# Shaping a minibinder against ribosomal protein uL13

The target is uL13, a protein of the large ribosomal subunit, here from Archaea.

Target sequence: MSEVREEIFVDAEGIILGRLCTFVAKKALIGYKVNVVNIEKSIVTGSKKVVFGKYKRLREIGGPRFGISIHRTPRGIFKRALINMLPHKRARGREAMERVKAFRGVPESLKDKKLVTVVGASVDKVPNTKYVTVLDIVKFVGGK

The starting design is a helical minibinder of 86 residues: SQEEEDEFLLERIEILLRAGQDDEEIKETLMDGVDIVKKRPHLLPRVKKIVYDFLREEGMPYKSIEPYAEFFEIPEDILEAAKKRQ

Here is the predicted structure of the unmutated complex.
């Protein structure tokens, strides 16, 4: 049975977060309902020191300037990265944001869905590159 | 500028609230709102408007909004509507 053009299911495992967000933003802007699974297994390239320092500073700069909570979740990290890829001052961007759902692991209701990946965005395409998972980042900032 | 940062923060809160797919996501965004207001108290009226408009349009269970009710001075009509949803 052909997939309905309006809904897709994306596997985030091993996919570079920035590339994932670019892909999801493009699909959502053209009207797709996008479901992202395994969001905690998305990755950010860089050493632990560099990446954790960035997110600690964002939490504290969010703290000093933006007041970001230490209760960050994998979905929260993803959605905050995604919003930066959208024309958020326009209704199209706001509506696109509402078409995106993210899940930790693969929820039971989605186990039978055909998952797609983001071509060319896997960490496997960058050998010897240091990285951490989104879950690692959440654990570092004290989230769940 | 600070004015541009304020608009960025307010817009982000509104978008994330309305894009929240469940109570946990919405509560995370409400907590962001609390943290922002603590750092920038002048934004309290604008964050309150965003929160009130969202709660009137989308609603939440009372248990989910109660921890934020005092801070945002959530009006009784919203609280009573939330109690009926539980």
């Amino acid at each position: 049975m052909s997939e309905v053009r309006e809904e897709i299911f994306v596997d985030a495992e091993g996919i570079i977060l920035g590339r994932l967000c670019t892909f999801v933003a493009k699909k959502a802007l053209i009207g797709y309902k996008v479901n992202v699974v395994n969001i905690e297994k998305s990755i950010v390239t860089g050493s632990k020191k560099v990446v954790f320092g960035k997110y600690k500073r964002l939490r504290e700069i969010g703290g000093p300037r933006f007041g970001i909570s230490i209760h960050r979740t994998p979905r929260g990290i993803f959605k905050r990265a995604l919003i930066n890829m959208l024309p958020h001052k326009r209704a199209r961007g706001r509506e696109a944001m509402e078409r995106v759902k993210a899940f930790r692991g693969v929820p039971e209701s989605l186990k039978d869905k055909k998952l797609v990946t983001v071509v060319g965005a896997s960490v496997d395409k960058v050998p010897n590159t240091k990285y951490v998972t989104v879950l690692d980042i959440v654990k570092f900032v004290g989230g769940k | 500028s600070q004015e541009e940062e304020d608009e960025f923060l307010l817009e982000r809160i509104e978008i994330l609230l309305r894009a929240g797919q469940d109570d946990e996501e919405i509560k995370e965004t409400l907590m962001d709102g609390v943290d922002i207001v603590k750092k920038r108290p002048h934004l309290l009226p604008r964050v309150k408007k965003i929160v009130y408009d969202f709660l009137r349009e989308e609603g939440m269970p009372y248990k989910s909004i109660e921890p934020y009710a005092e801070f945002f001075e959530i009006p009784e009509d919203i609280l009573e509507a939330a109690k009926k949803r539980q």

The site on the target is rich in positive charge, with R72, R75, K79 and R80 at its center. To one side lie I83, H88 and M97, and to the other a nonpolar patch formed by I61, F66, I68 and I70. The binder approaches mainly with its first two helices and the loop between them.

All structures and outcomes here come from computer prediction, and none is a laboratory measurement. Each variant is made from the running best and compared with it.

## 1. A19S

A19S comes out far ahead in the prediction. In the binder's first helix, A19 makes a backbone hydrogen bond with target K79 and rests against target M97 and E98. Serine keeps all of this.

New contacts appear elsewhere: binder L16 meets target I83, binder D35 meets target I61, and binder F71 meets target F66. A small adjustment in seating may be involved, but the contacts at position 19 do not explain the gain. This variant becomes the running best.

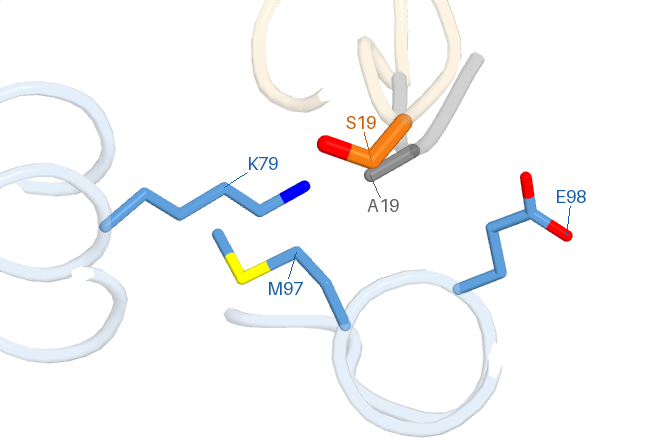
A19S beside target K79, M97 and E98, with the old side chain in gray, the new one in orange and the target's residues in blue. Only one of the repeated predictions is pictured each time, with dashes for its possible hydrogen bonds; a bond that most other predictions lack is treated as absent in the text.

## 2. Q21E

The calculation strongly disfavors Q21E. From the loop after the first helix, binder Q21 hydrogen bonds to target K79 and to the backbone of target A102, while lying against K101. Glutamate forms salt bridges with target R75 and K79 but loses the backbone bond.

An acid looks like a natural partner for such a basic surface. However, glutamine's amide can donate a hydrogen bond and a charged glutamate cannot, so the link to A102 may be worth more than the added charge pairing. Q21 stays.

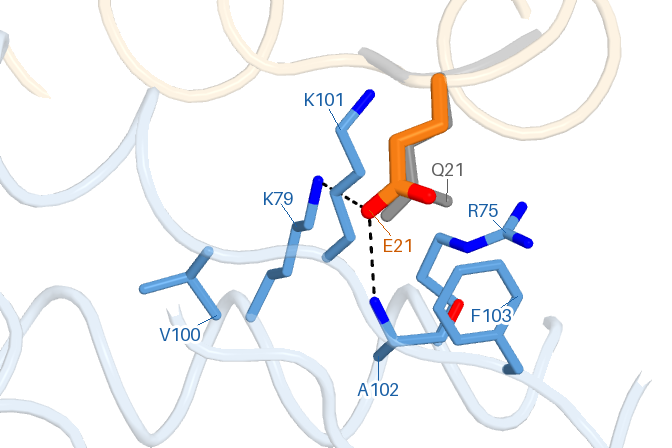
Q21E with target R75, K79 and the stretch from V100 to F103.

## 3. E25V

E25V is expected to hurt badly. Binder E25, in the second helix, lies against target R75 and K79 and forms salt bridges with both. With valine there, the prediction finds no reliable placement for the binder.

Valine is short, uncharged and a relatively poor helix former. Losing the acid between these basic side chains is the likeliest cause, and the replacement is dropped.

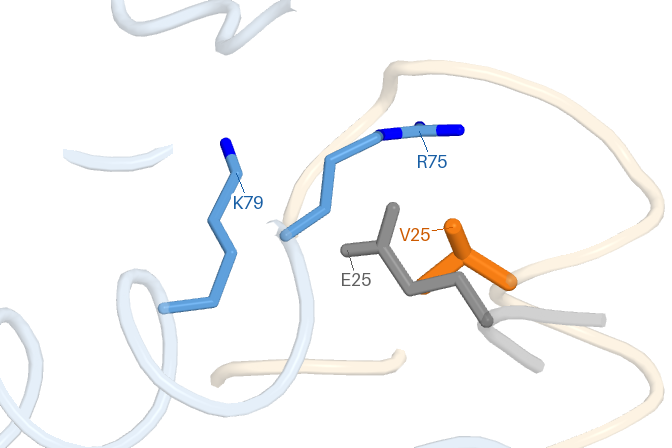
E25V next to target R75 and K79.

## 4. M31F

With M31F, the design comes out ahead in the prediction. Binder M31, further along the second helix, touches only target I70. Phenylalanine keeps that contact and extends to target I61, G62, F66 and I68.

The broad ring appears to cover this nonpolar patch better than the slender methionine does. Binder P67 and F71 lose their contacts with target I68 and F66 respectively, but the trade is favorable. The running best is now A19S/M31F.

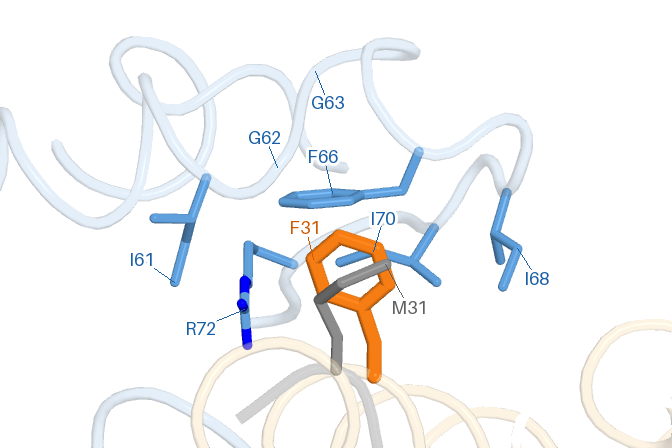
M31F among target I61, G62, F66, I68, I70 and nearby residues.

## 5. R12S

R12S falls far behind in the prediction. In the first helix, binder R12 lies along target I83 and hydrogen bonds to target N84 and the backbone of R80. Serine manages only a hydrogen bond to R80.

The binder also shifts. Its E5 and L9 now meet target I61 and its F8 meets R80, while its E11 and I15 let go of target K89 and R94. Arginine's length and hydrogen-bonding tip seem to hold this helix in position, even on a positively charged target. R12 is retained.

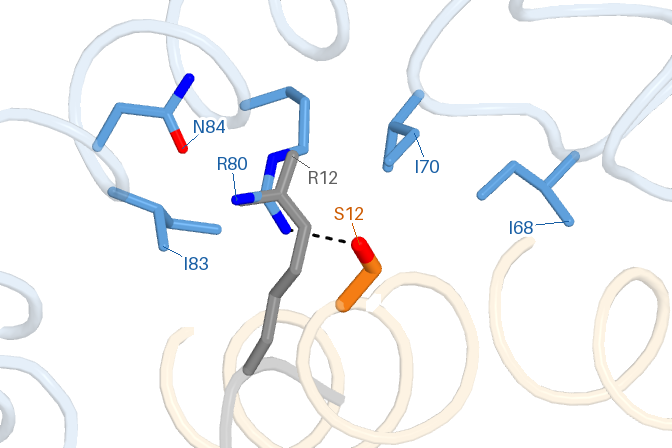
R12S with target I68, I70, R80, I83 and N84.

## 6. F8W/Q21E

The pair F8W/Q21E is disfavored by the calculation. Binder F8, early in the first helix, only grazes target N84 and H88, whereas tryptophan settles against H88. E21 again forms salt bridges with target R75 and K79 and gives up the bond to the A102 backbone.

Elsewhere, binder R12 loses its bond to the backbone of target R80, and binder E28 gains one to the backbone of target T73. Q21E is a plausible culprit given variant 2, but the effect of tryptophan cannot be separated out. Neither replacement is kept.

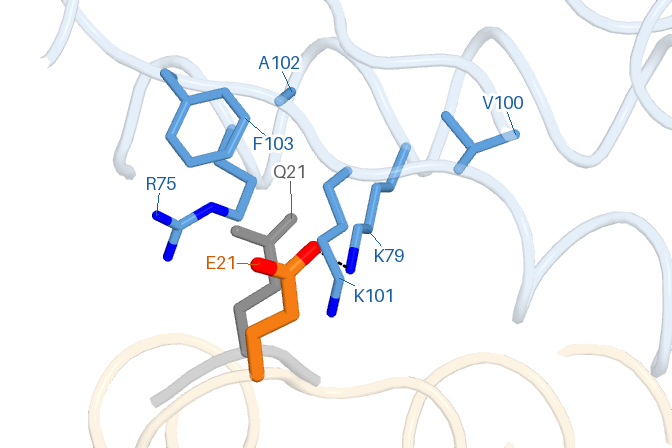
The Q21E half of the pair, with target R75, K79, K101, A102 and their neighbors.

## 7. K39I

K39I leaves the prediction essentially unchanged. Binder K39, in the second helix, sits close to target R57, a like charge. Isoleucine removes that pairing and makes only glancing contact with the arginine.

Binder E24 gains a salt bridge with target R75, and binder F71 returns to target F66, with no net benefit. Repulsion at this edge probably costs little, since flexible side chains can turn toward water. The running best remains A19S/M31F.

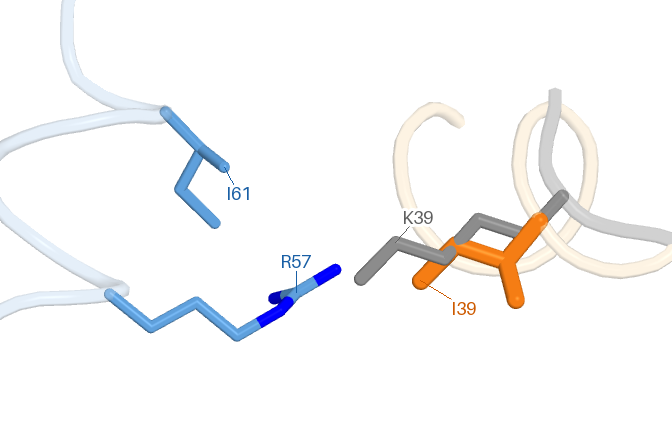
K39I near target R57 and I61.

## 8. D32S

The prediction puts D32S well behind, a large setback. Binder D32, in the second helix, forms salt bridges with target R72 and R80. Serine offers hydrogen bonds to target H71 and R80 instead.

The binder moves, and its E28 loses the salt bridge with target R72 and its close packing with R80, touching H71 instead. A neutral hydroxyl is apparently a poor substitute for a negative charge between these arginines. D32 stays.

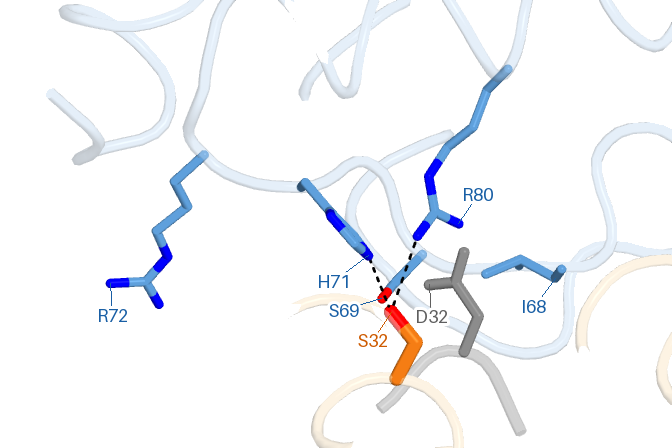
D32S with target H71, R72, R80 and nearby residues.

## 9. R12K/Q21E

Together, R12K/Q21E are strongly disfavored by the calculation. The running best uses binder R12 to reach target R80, I83 and N84, and binder Q21 to reach target R75, K79, K101 and A102. The variant has no dependable modelled arrangement to compare with that.

Lysine keeps the positive charge but lacks arginine's flat, branched hydrogen-bonding group. Because Q21E already does poorly alone, this result cannot show whether lysine is tolerated. Both replacements are set aside.

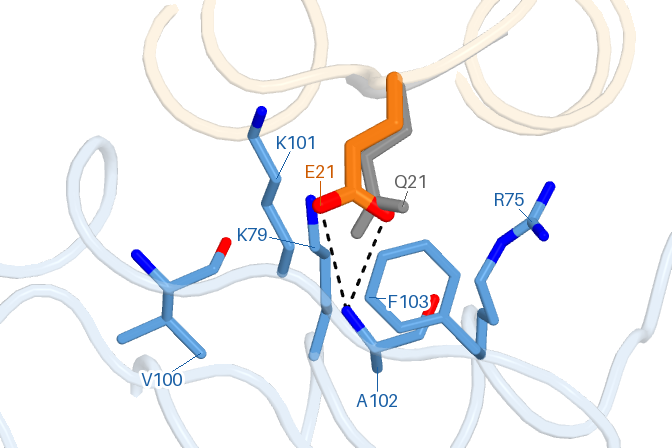
Q21E from this pair, shown with target R75, K79 and V100 through F103.

## 10. R12W

R12W is expected to do substantial harm. The binder can no longer be placed with confidence once arginine's contacts with target R80, I83 and N84 are gone.

Tryptophan supplies plenty of nonpolar surface, but it is rigid and has much less hydrogen-bonding capacity. Taken with the serine result, this suggests that position 12 needs both flexible reach and a polar tip. Arginine stays in place.

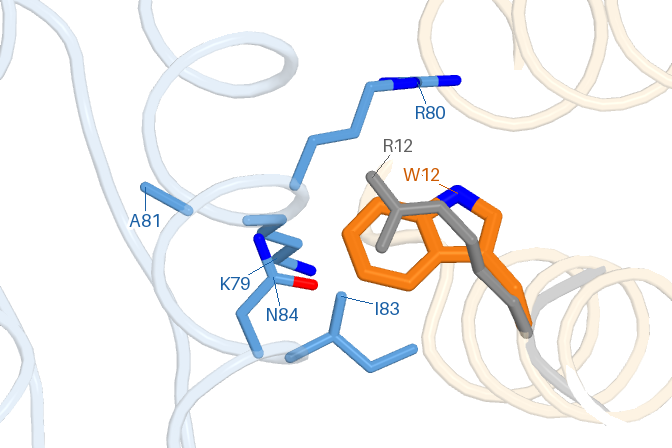
R12W laid onto the running best's pose, near target R80, I83 and N84.

## 11. E58K/I74L

E58K/I74L comes out behind in the prediction. Binder position 58 is in the third helix and position 74 is in a loop, and neither touches the target consistently before or after.

Binder E11 and R12 lose their bonds to the backbone of target K89 and R80, while binder I15 and P67 gain contact with target H88 and I68. The effect may pass through the binder's fold or overall charge, but the contacts give no clear explanation and single out neither replacement. The running best is unchanged.

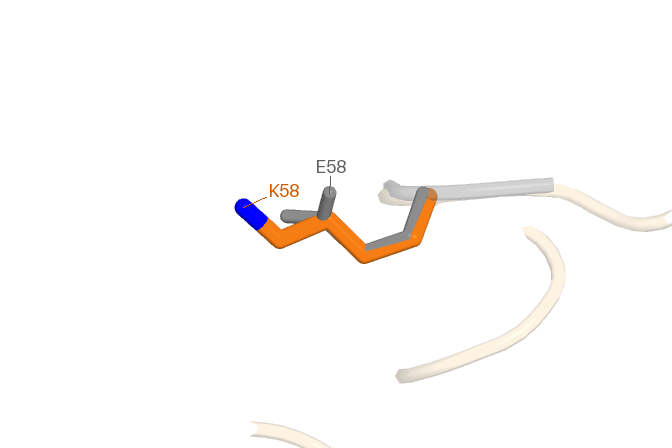
E58K, with no target residue close enough to be drawn.

## 12. Q21E/K27Q

The calculation weighs heavily against Q21E/K27Q. Once more, binder E21 forms salt bridges with target R75 and K79 at the expense of the A102 backbone bond. Binder K27, in the second helix, only brushes target I70, and glutamine there has no lasting contact.

Packing also thins elsewhere, as binder S19, F31 and K38 lose target M97, I68 and F66 respectively. The result resembles Q21E alone and says little about K27Q. Neither goes forward.

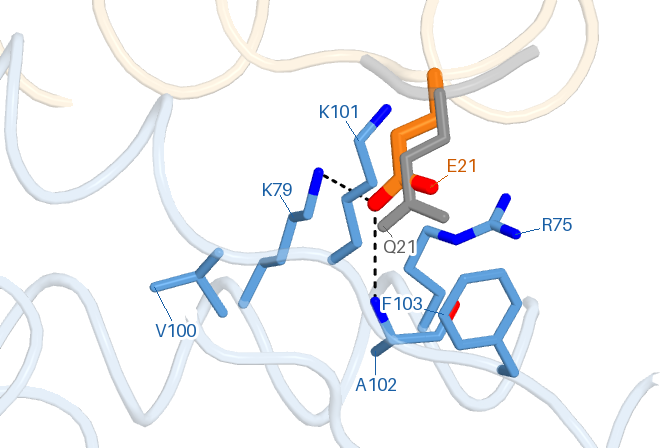
Q21E in this variant, facing target R75, K79, K101 and A102.

## 13. D32R/D35S

D32R/D35S lands far behind in the prediction. In the running best, binder D32 pairs with target R72 and R80, and binder D35, about a turn further along the helix, rests on target I61. After the replacements, no convincing complex emerges.

Arginine at 32 would bring a positive charge up to those target arginines, and serine at 35 removes another acid. The charge reversal is the more obvious suspect, though the two effects are not separated. Both aspartates remain.

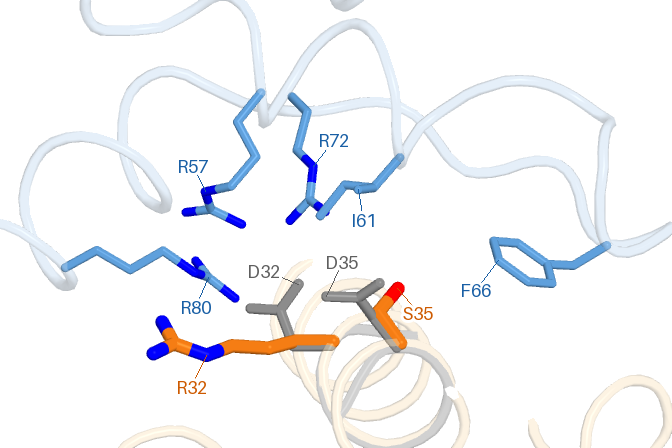
D32R/D35S laid onto the running best's pose, with target R57, I61, F66, R72 and R80.

## 14. D32Q

D32Q is also expected to hurt a great deal. The salt bridges from binder D32 to target R72 and R80 are removed, and the binder's position becomes uncertain.

Glutamine can hydrogen bond, but it is neutral and longer than aspartate. Serine, arginine and glutamine differ widely in shape and all lack a negative charge, which points to charge as the need here. D32 is kept.

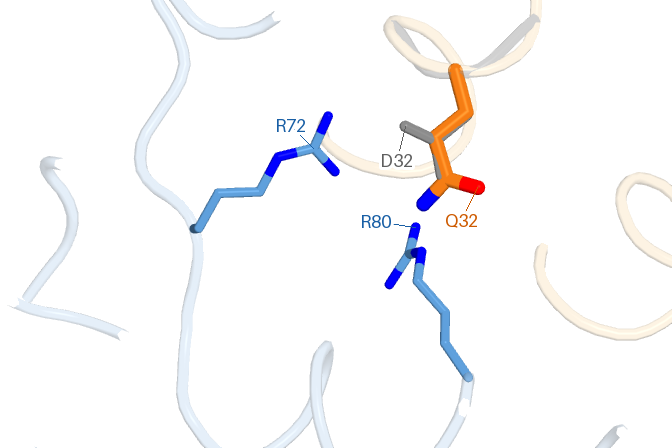
D32Q laid onto the running best's pose, beside target R72 and R80.

## 15. Q21A

For Q21A, the calculation is sharply unfavorable. Alanine is too short to copy binder Q21's packing against target R75 and K101 and has no side-chain group to bond with K79 or A102. The prediction settles on no trustworthy pose.

Glutamate has the reach but cannot donate a hydrogen bond, and alanine offers neither property. Both results fit a need for glutamine's amide, so it stays.

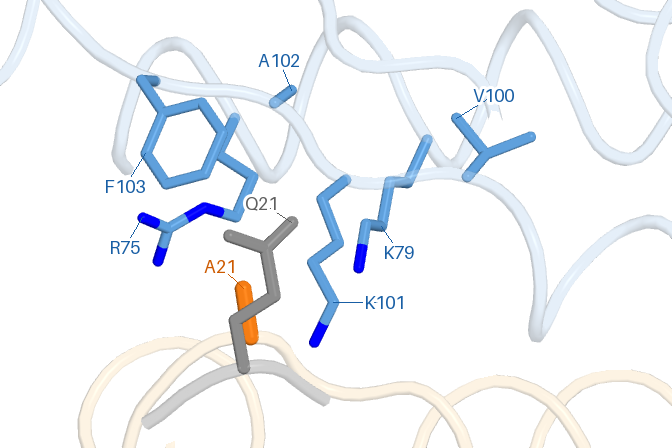
Q21A laid onto the running best's pose, with target R75, K79 and V100 through F103.

## 16. R18G

R18G comes out behind in the prediction. Binder R18, late in the first helix, has only marginal contact with target E98, and the same is true of glycine.

The contacts therefore do not account for the loss. Glycine tends to destabilize helices, and it also removes a positive charge near an acidic target residue, so either could contribute. R18 remains.

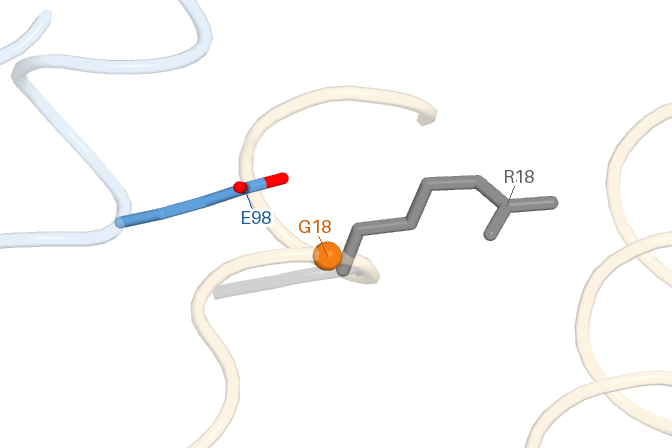
R18G near target E98.

## 17. F8W/E57K

F8W/E57K is favored by the calculation. Where binder F8 only skims target N84 and H88, tryptophan lies against both I83 and H88. Binder position 57, in the third helix, makes no regular target contact as either glutamate or lysine.

Binder R18 gains a salt bridge with target E98. Meanwhile, binder E11 parts from target K89, and binder R12 loses its backbone bond to target R80 while sitting near that residue's like charge. Fuller packing by the larger ring is a reasonable explanation for the gain, but neither replacement is tried alone, so the credit belongs to the pair. Both are carried forward.

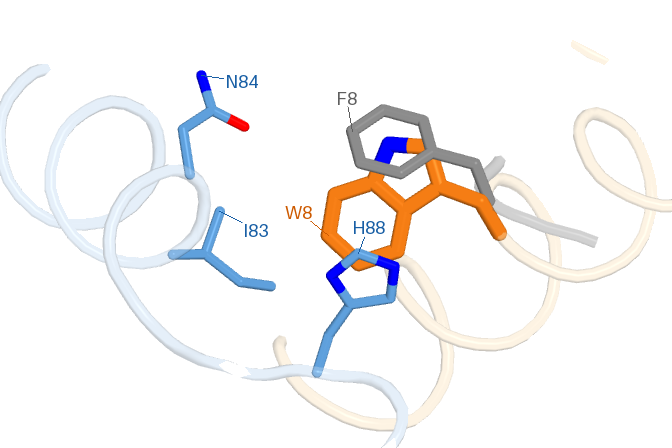
F8W with target I83, N84 and H88.

## The final design

The overall best is F8W/A19S/M31F/E57K. It comes out far ahead of the starting design in the prediction, with a confidently modelled interface.

Final sequence: SQEEEDEWLLERIEILLRSGQDDEEIKETLFDGVDIVKKRPHLLPRVKKIVYDFLRKEGMPYKSIEPYAEFFEIPEDILEAAKKRQ

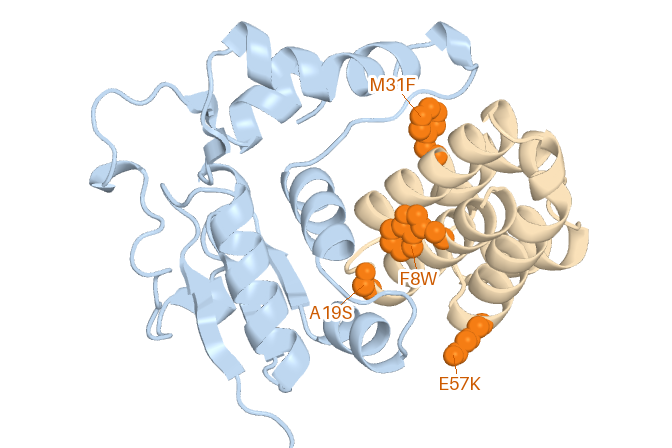
The whole final complex, with the target in pale blue, the binder in pale orange and the side chains that differ from the start as orange spheres.

## What this target wants

The predictions favor acids on the binder's second helix, facing the target's basic center. Binder E25 pairs with target R75 and K79, and binder D32 with target R72 and R80. Binder D22 and E28 add to this network, though neither is varied.

They also favor specific hydrogen bonding on the first helix and its following loop. Binder Q21 supplies an amide that reaches the backbone of target A102. Binder R12 supplies a long arm that lies on target I83 and bonds to N84. Serine is strongly preferred to alanine at binder position 19, for reasons the contacts leave open.

On the flanks, the calculation favors aromatic rings. Binder F31 covers the patch around target I61, I68 and I70. Binder W8 covers target I83 and H88, although it is favored only in company with E57K.

The predictions argue against removing the acids at binder positions 25 and 32, exchanging R12 for a small or bulky aromatic residue, and placing glycine at 18. They also warn against adding negative charge simply because the target is positive: at binder position 21, the neutral amide is favored over an acid that forms salt bridges.